Substitutions in a minibinder directed at a HEAT repeat domain-containing protein

The site considered here, on a HEAT repeat domain-containing protein from the Terrabacteria group, poses a problem of mixed chemistry. A small nonpolar patch of leucine and proline lies among lysine, arginine and a few acidic side chains, so a binder that covers the patch must also accommodate charged groups that are well solvated by water. Every structure and binding outcome described below comes from computation rather than experiment.

Target sequence: MSNFVDETPANIKELVKQAGDKTSWRNRVQAVNELGKWRCQQSKDVLWRLSVNDLVYDVREEAFRKLQAFGEKVFLGKKKKGHIIKDINKKVLRVRDSFKAEFTIEEFKEKFKQLLPEAYDVYQYEKGEKFEEWINNVLNSAPKKN

Starting binder sequence: NSEELTDEQEDAVVDSIIEVEKKYGGPLNAAEYQTLRRRFRESKVYLKSEEEREALRRELGEELRAARAAEAAQ

The two are predicted to dock like this:
């Protein structure tokens, strides 16, 4: 069981900011683990929001476990949709269309990360080792320009 | 909180970054992408007319070139 104290940490604002870092689910998990040491209102509010709303399952699950350890009556919802982010294929194709010339998969991934950091974070988590295969499948599914 | 944009609002931010890259900056590095995304979100570019958007894109493109020139001088 996780140990916690009923105090607000001095760095609570930094932890809340880290928990909202849409560029890195791992950073959000790290923030969840740290917030779980401090049973204060700000920790509860952030953990509750992440347990319900975060698009990454590991973030939802870890936030849920911290709330349970605090004694909160919470349920882990599994929010599964066909496309986790609405119109993700269209967004990926917009990244493709932003290139003036030929590009490598590594160049594509970097621009995807910079233009759409939340989508990158979520789909890199969801697809895992199949992330590049998924990108290529989306790029091959669209009509080619003249 | 910068995280609550609709899909259409996010598209306007992304389109504006792409236009700066194409028209003013050439290839952007990671720090430049992050700066432009922050600036376009803070300005609420998605609430502006197309003329206002283009003016902002030009302004930020010019700032980008100036920042690159200042860095090169050091």
């Amino acid at each position: 069981m996780s140990n916690f104290v009923d105090e607000t940490p001095a760095n609570i604002k930094e932890l809340v900011k880290q928990a909202g870092d849409k560029t890195s689910w791992r950073n959000r998990v790290q923030a969840v683990n740290e917030l779980g040491k401090w049973r204060c209102q700000q920790s509860k509010d952030v953990l509750w929001r992440l347990s319900v709303n975060d698009l990454v399952y590991d973030v939802r699950e870890e936030a849920f476990r911290k709330l349970q350890a605090f004694g909160e009556k919470v349920f882990l919802g599994k929010k599964k949709k066909g496309h986790i982010i609405k119109d993700i294929n269209k967004k990926v194709l917009r990244v493709r269309d932003s290139f003036k010339a030929e590009f490598t998969i590594e160049e594509f991934k970097e621009k995807f990360k910079q233009l759409l950091p939340e989508a990158y974070d979520v789909y890199q988590y969801e697809k895992g080792e199949k992330f590049e295969e998924w990108i290529n499948n989306v790029l091959n599914s669209a009509p080619k320009k003249n | 909180n910068s995280e609550e944009l609709t899909d259409e609002q996010e598209d306007a931010v992304v389109d504006s970054i792409i236009e700066v890259e194409k028209k003013y900056g050439g290839p952007l590095n990671a720090a430049e992408y992050q700066t432009l995304r922050r600036r376009f979100r803070e300005s609420k570019v998605y609430l502006k007319s197309e003329e206002e958007r283009e003016a902002l894109r030009r302004e930020l493109g010019e700032e980008l070139r100036a920042a690159r020139a200042a860095e090169a001088a050091q």

The 74-residue binder meets the target mainly through two helices. On helix 1, V14, I17 and I18 gather around target L115, while D7, D11, D15 and E21 pair with basic target residues. Helix 2 contributes Y33 and R37. Each candidate is made from, and compared with, the best design so far, called the parent. Substitutions always refer to the binder.

Candidate 1. I18→Y/R37→E alters both helices. In the parent, I18 rests against target R94, S98 and L115, and R37 lies on target P117. Once the pair is introduced, the predicted interaction weakens greatly. The model finds no reliable binding arrangement, so new contacts cannot be assigned. Tyrosine may be too large for the space at position 18, but its effect cannot be separated from the charge reversal at position 37.

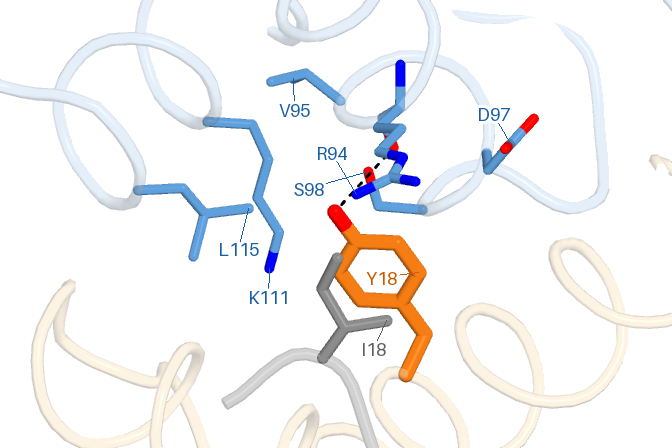
The I18→Y site, with the old side chain in gray, the new one in orange, and target R94, V95, D97, S98, K111 and L115 in blue. Only one of the repeated predictions is pictured each time, with dashes for its possible hydrogen bonds; the text follows the consensus of the predictions, so the two can differ.

Candidate 2. I18→H changes only the isoleucine that sits among target R94, S98 and L115. The modelled interaction between the target and this variant suffers severely, and the binder has no well-defined placement. A flat, polar imidazole is probably a poor replacement for a branched hydrocarbon that fits against a leucine and the aliphatic stem of an arginine.

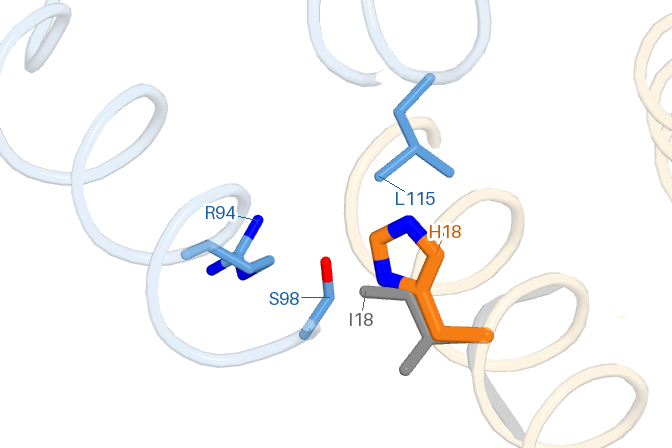
I18→H, with the variant laid onto the parent's pose, beside target R94, S98 and L115.

Candidate 3. Y33→Q replaces the helix 2 tyrosine that lies against target Q114 and L115. Predicted affinity is greatly diminished relative to the parent, and no dependable complex emerges. Glutamine can form hydrogen bonds but lacks a broad aromatic face, which suggests that the ring is needed to cover this part of the target.

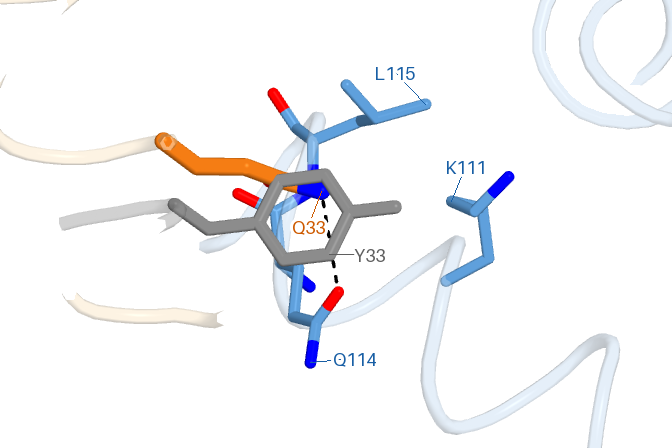
Y33→Q with target K111, Q114 and L115.

Candidate 4. K48→L exchanges a loop lysine, which has no persistent contact with the target, for a nonpolar residue. The prediction is that this does essentially nothing to binding, and the parent is kept. Leucine makes no lasting contact either, so the position is probably too remote for the change to register.

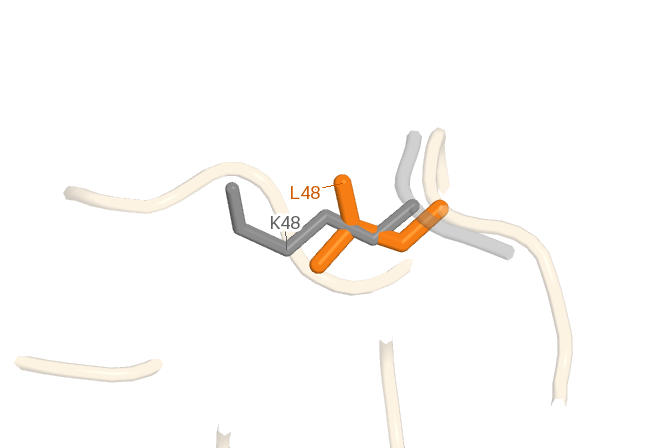
K48→L, with no target residue near enough to be drawn.

Candidate 5. Y33→S puts a small hydroxyl-bearing residue in place of the tyrosine that covers target Q114 and L115. When it is modelled, the complex is strongly destabilized, and the binder cannot be positioned with any certainty. Serine and glutamine differ in length yet fare alike, which points to the missing ring as the shared cause.

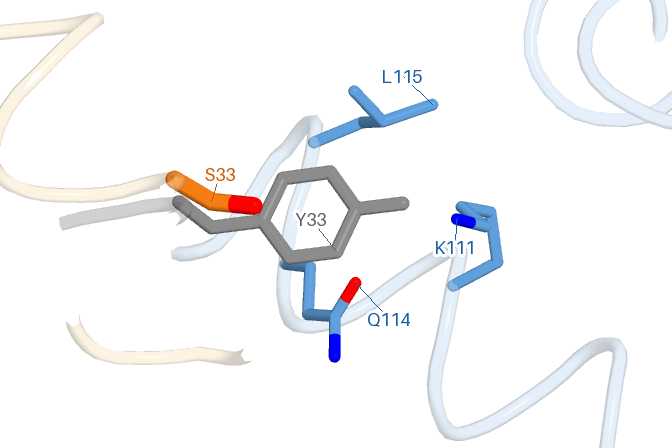
Y33→S with target K111, Q114 and L115.

Candidate 6. D7→I/Q34→E removes an acid from helix 1 and adds one to helix 2. D7 forms a salt bridge with target K91 but also sits near the like charge of target D87, whereas Q34 has no regular partner on the target. Once both substitutions are introduced, the computed interaction weakens sharply. I7 lies against target D87 and K90, and E34 stays free. Binder E10 gains a salt bridge to target K91 and a contact with target L116, but I18 leaves target R94, and binder K22 loses its backbone hydrogen bond to target K100. These changes suggest an unfavorable shift along helix 1, for which neither substitution alone can be blamed.

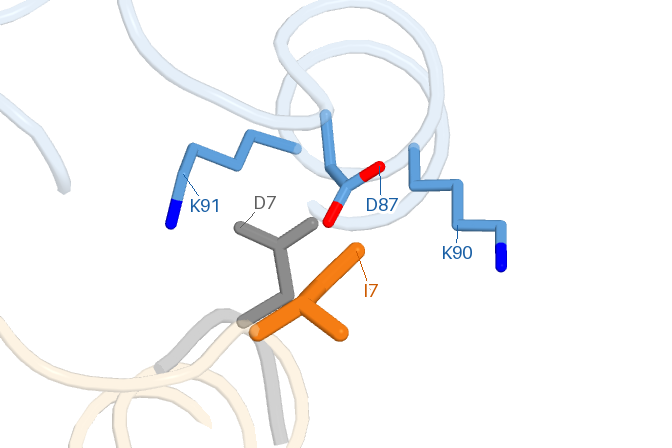
The D7→I site, with the parent laid onto the new pose, beside target D87, K90 and K91.

Candidate 7. D11→E/D15→E lengthens two helix 1 acids by a methylene group each. D11 forms salt bridges with target K91 and R94 and lies against the latter, and D15 also pairs with R94. Predicted affinity is approximately retained, and the parent stays in place. Neither glutamate keeps a steady contact. These exposed ion pairs may therefore contribute little individually, although the conserved negative charge could still attract the basic surface from a distance.

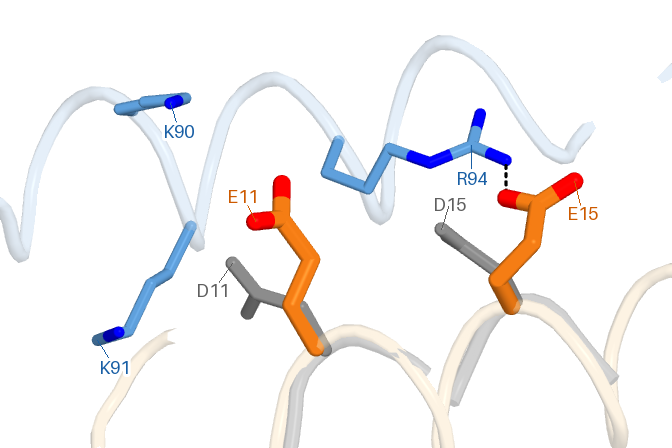
D11→E/D15→E with target K90, K91 and R94.

Candidate 8. D11→W places an indole where the aspartate pairs with target K91 and R94. The prediction is that it reduces binding. W11 lies across target K90, K91 and R94, and binder V14 gains contact with target L116, while I18 loses contact with target R94. The added packing apparently fails to repay the loss of negative charge, the disturbance around I18, or both.

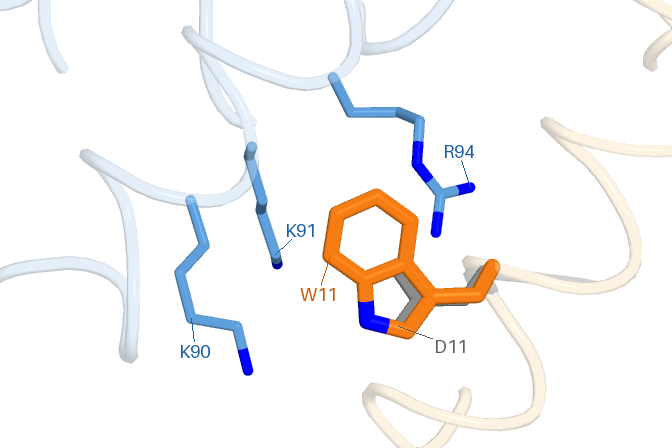
D11→W with target K90, K91 and R94.

Candidate 9. I18→A/R37→Y shortens the side chain that meets target R94, S98 and L115 and puts an aromatic ring in place of the arginine on target P117. When the pair is modelled, the complex is heavily destabilized, leaving no credible docking geometry. Alanine would be expected to leave a gap beside target L115, though this candidate does not distinguish that cost from any effect of the tyrosine.

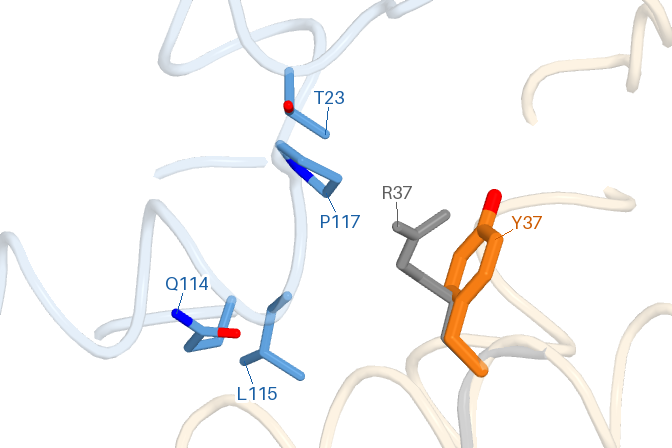
The R37→Y site, with the variant laid onto the parent's pose, beside target T23, Q114, L115 and P117.

Candidate 10. R37→H changes only the helix 2 arginine that leans on target P117. Once it is introduced, the predicted interaction strengthens, and this candidate becomes the parent. H37 hydrogen-bonds to the backbone of target Q114 and L115 and also presses against L115. The compact imidazole seems well suited to the end of this target helix, where backbone groups are available for hydrogen bonding, and it has less flexibility to lose than arginine.

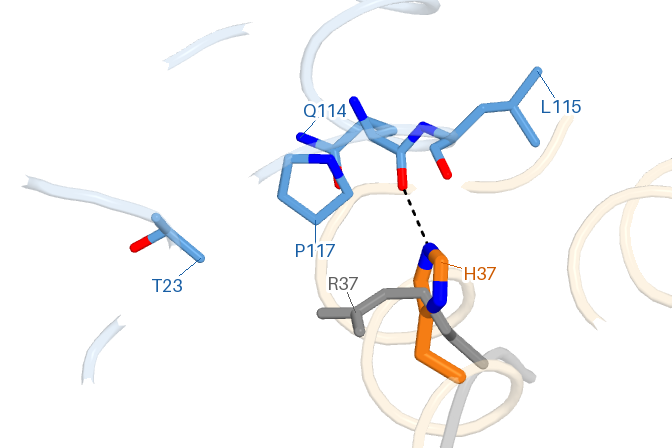
R37→H with target T23, Q114, L115 and P117.

Candidate 11. E21→M, made in the parent that now carries H37, replaces the helix 1 glutamate that forms a salt bridge with target K111. The computed interaction suffers greatly, and no trustworthy bound structure is obtained. Methionine has similar reach but no charge, so the ion pair may help to fix this end of the helix on the target.

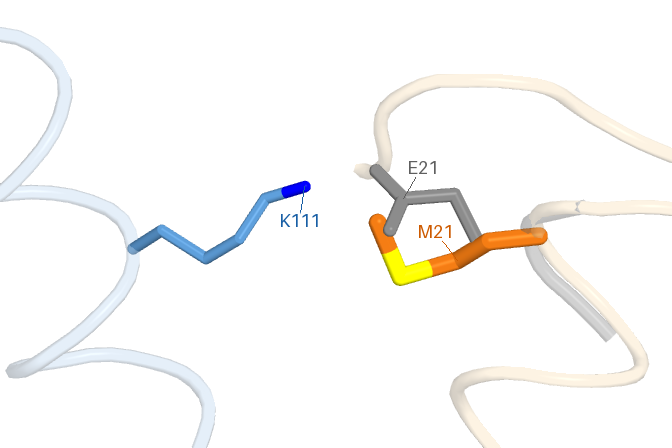
E21→M, with the variant laid onto the parent's pose, beside target K111.

Candidate 12. E4→Y alters the loop before helix 1, where the parent's glutamate pairs with target K22. Predicted affinity falls far below that of the parent, and the binder's placement becomes uncertain. The salt bridge is necessarily lost, but that need not be the cause, since a bulky ring may itself be hard to accommodate here. The contacts do not settle the question.

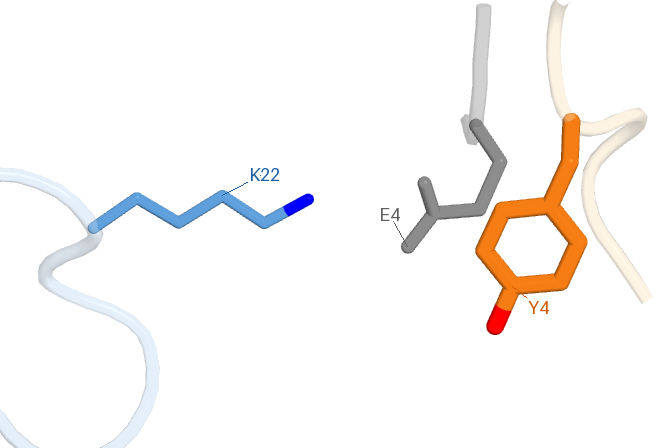
E4→Y with target K22.

Candidate 13. D7→W replaces the aspartate that pairs with target K91 while lying close to target D87. The prediction is that it enhances binding, and W7 is carried forward with H37. The indole contacts target L55, I85, K91 and E118. It probably gains by covering nonpolar surface that aspartate cannot reach, and relief of repulsion from target D87 may also help. Isoleucine removes the same charge in candidate 6, alongside Q34→E, but does not reach this surface.

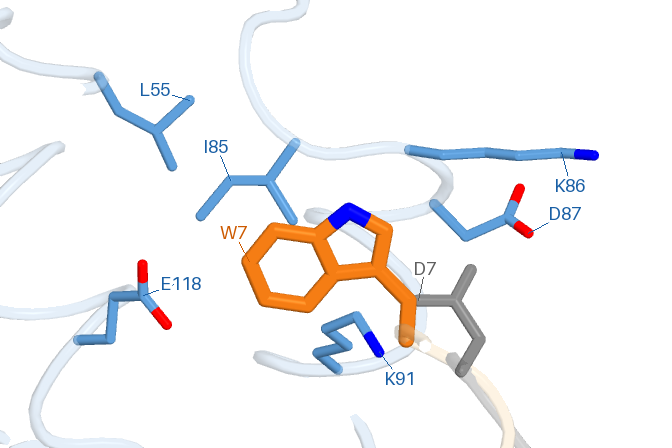
D7→W with target L55, I85, K86, D87, K91 and E118.

Candidate 14. I17→E/Y33→T places polar residues at two positions that touch target L115, with Y33 also covering target Q114. When the pair is modelled, the complex is greatly destabilized. The binder adopts a different pose, in which E17 forms a salt bridge with target R94 and T33 only grazes that residue. Loss of the nonpolar cover over target L115 is a likely cause. Because removing the ring at position 33 is already costly alone, the share due to I17→E is unknown.

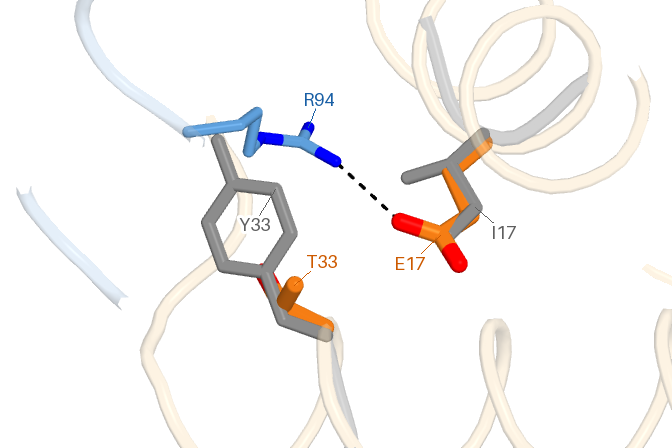
I17→E/Y33→T, with the parent laid onto the new pose, beside target R94.

Candidate 15. E4→A/Y33→F removes the carboxylate that pairs with target K22 and the hydroxyl of the ring on target Q114 and L115. Once these are introduced, the predicted interaction persists nearly unaltered, and neither is carried forward. A4 has no stable contact, while F33 lies against target K111, Q114 and L115. Elsewhere, W7 gains contact with target K86, and binder K22 loses a hydrogen bond to the backbone of target D97. Unless the substitutions offset each other, both the hydroxyl and the loop salt bridge are dispensable, which would implicate the added tyrosine in candidate 12.

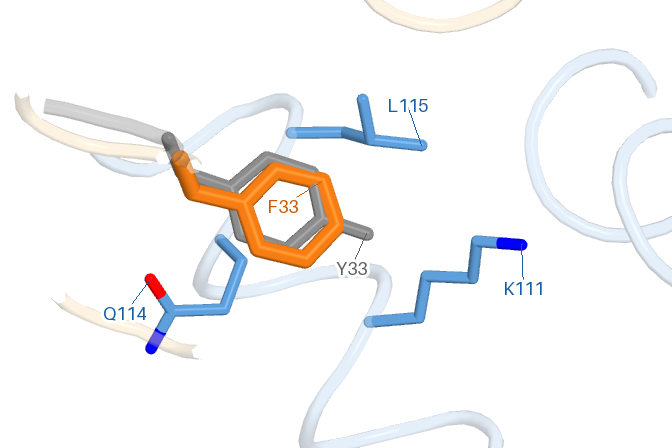
The Y33→F site with target K111, Q114 and L115.

Candidate 16. I18→A, now tested alone, leaves a methyl group where isoleucine meets target R94, S98 and L115. The modelled interaction suffers severely, with no clear mode of binding. Truncation is thus damaging without any accompanying substitution. Together with the histidine result, this suggests that position 18 needs both nonpolar character and enough volume to fill its space.

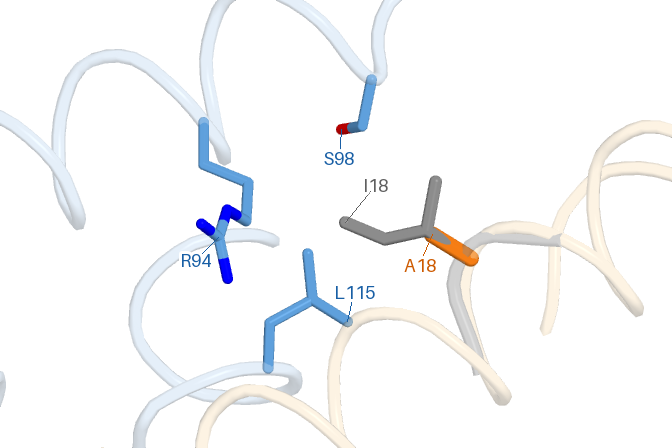
I18→A, with the variant laid onto the parent's pose, beside target R94, S98 and L115.

Candidate 17. D11→Y puts a phenol in place of the carboxylate that bridges target K91 and R94. Computed affinity is much diminished relative to the parent, and the structure is too uncertain to yield contacts. Since glutamate is tolerated here without steady salt bridges, whereas both aromatic residues are unfavorable, the likely cause is excess bulk or loss of negative charge.

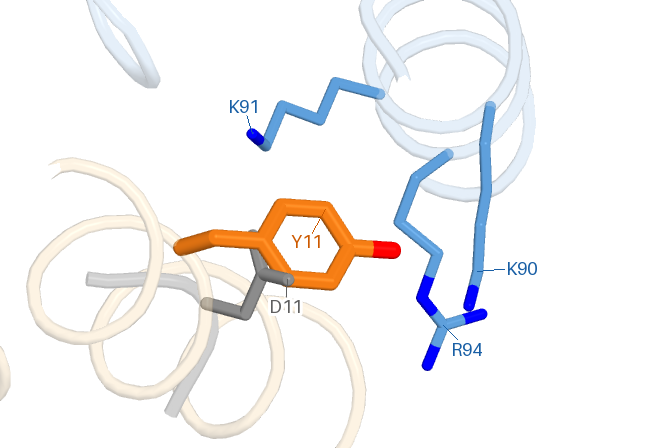
D11→Y with target K90, K91 and R94.

Candidate 18. A30→L enlarges a helix 2 residue that only brushes target Q114. The prediction is that it greatly reduces binding, and the binder finds no settled position. A light contact need not imply spare room. Leucine may collide with the target helix and keep nearby Y33 and H37 from seating.

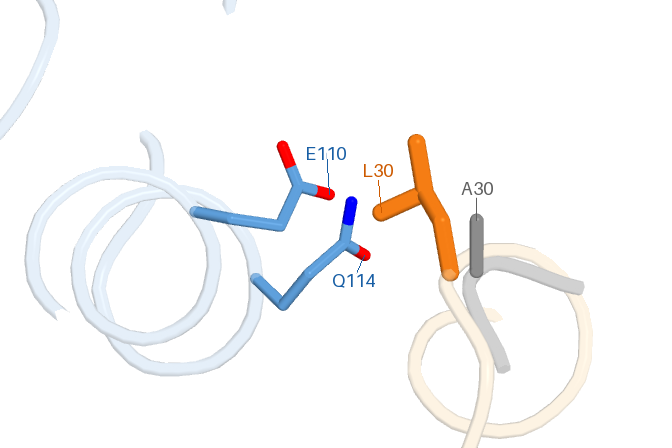
A30→L, with the variant laid onto the parent's pose, beside target E110 and Q114.

Candidate 19. E10→K/A30→S reverses a helix 1 charge that sits near target E118 and adds a hydroxyl to the alanine beside target Q114. When the pair is modelled, the complex is stabilized, and both substitutions are kept. K10 forms a salt bridge with target E118, although it also approaches the like charge of target K22. S30 still only skims target Q114, and W7 loses contact with target L55. Turning a repulsion into an ion pair is a plausible explanation, but neither substitution is tested alone.

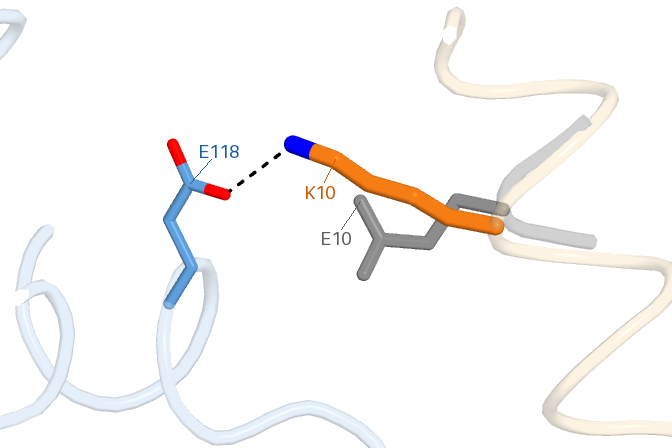
The E10→K site with target E118.

Candidate 19 is the best design overall. It carries D7→W/E10→K/A30→S/R37→H, has a confidently modelled interface, and is predicted to bind far better than the starting design.

Final binder sequence: NSEELTWEQKDAVVDSIIEVEKKYGGPLNSAEYQTLHRRFRESKVYLKSEEEREALRRELGEELRAARAAEAAQ

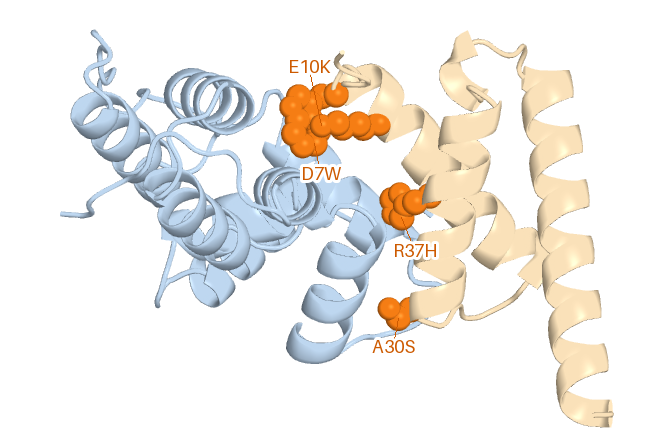
The whole final complex, with the target in pale blue, the binder in pale orange and the side chains that differ from the start as orange spheres.

The predictions favor a binder that encloses target L115 with closely fitted side chains, here V14, I17, I18, Y33 and H37. Position 18 does best with isoleucine among the residues tried, and position 33 calls for an aromatic ring, with tyrosine and phenylalanine both apparently adequate. Histidine at position 37 adds hydrogen bonds to the target backbone. The case for aliphatic residues at positions 14 and 17 rests mainly on their contacts. Near the start of helix 1, tryptophan at position 7 supplies a second area of packing, on target I85, K91, E118 and A119.

Around this core, the predictions favor complementary charge: an acid at position 21 for target K111, acids of either length at positions 11 and 15 near target K91 and R94, and probably lysine at position 10 for target E118. Binder E4 and E8 also pair with target K22 and K86, respectively, although the first pairing appears dispensable and the second is untested. Position 30 is best kept small. The changes to avoid are a small or polar residue at position 18, loss of the ring at 33, loss of the charge at 21, aromatic residues at 4 or 11, and a bulky side chain at 30.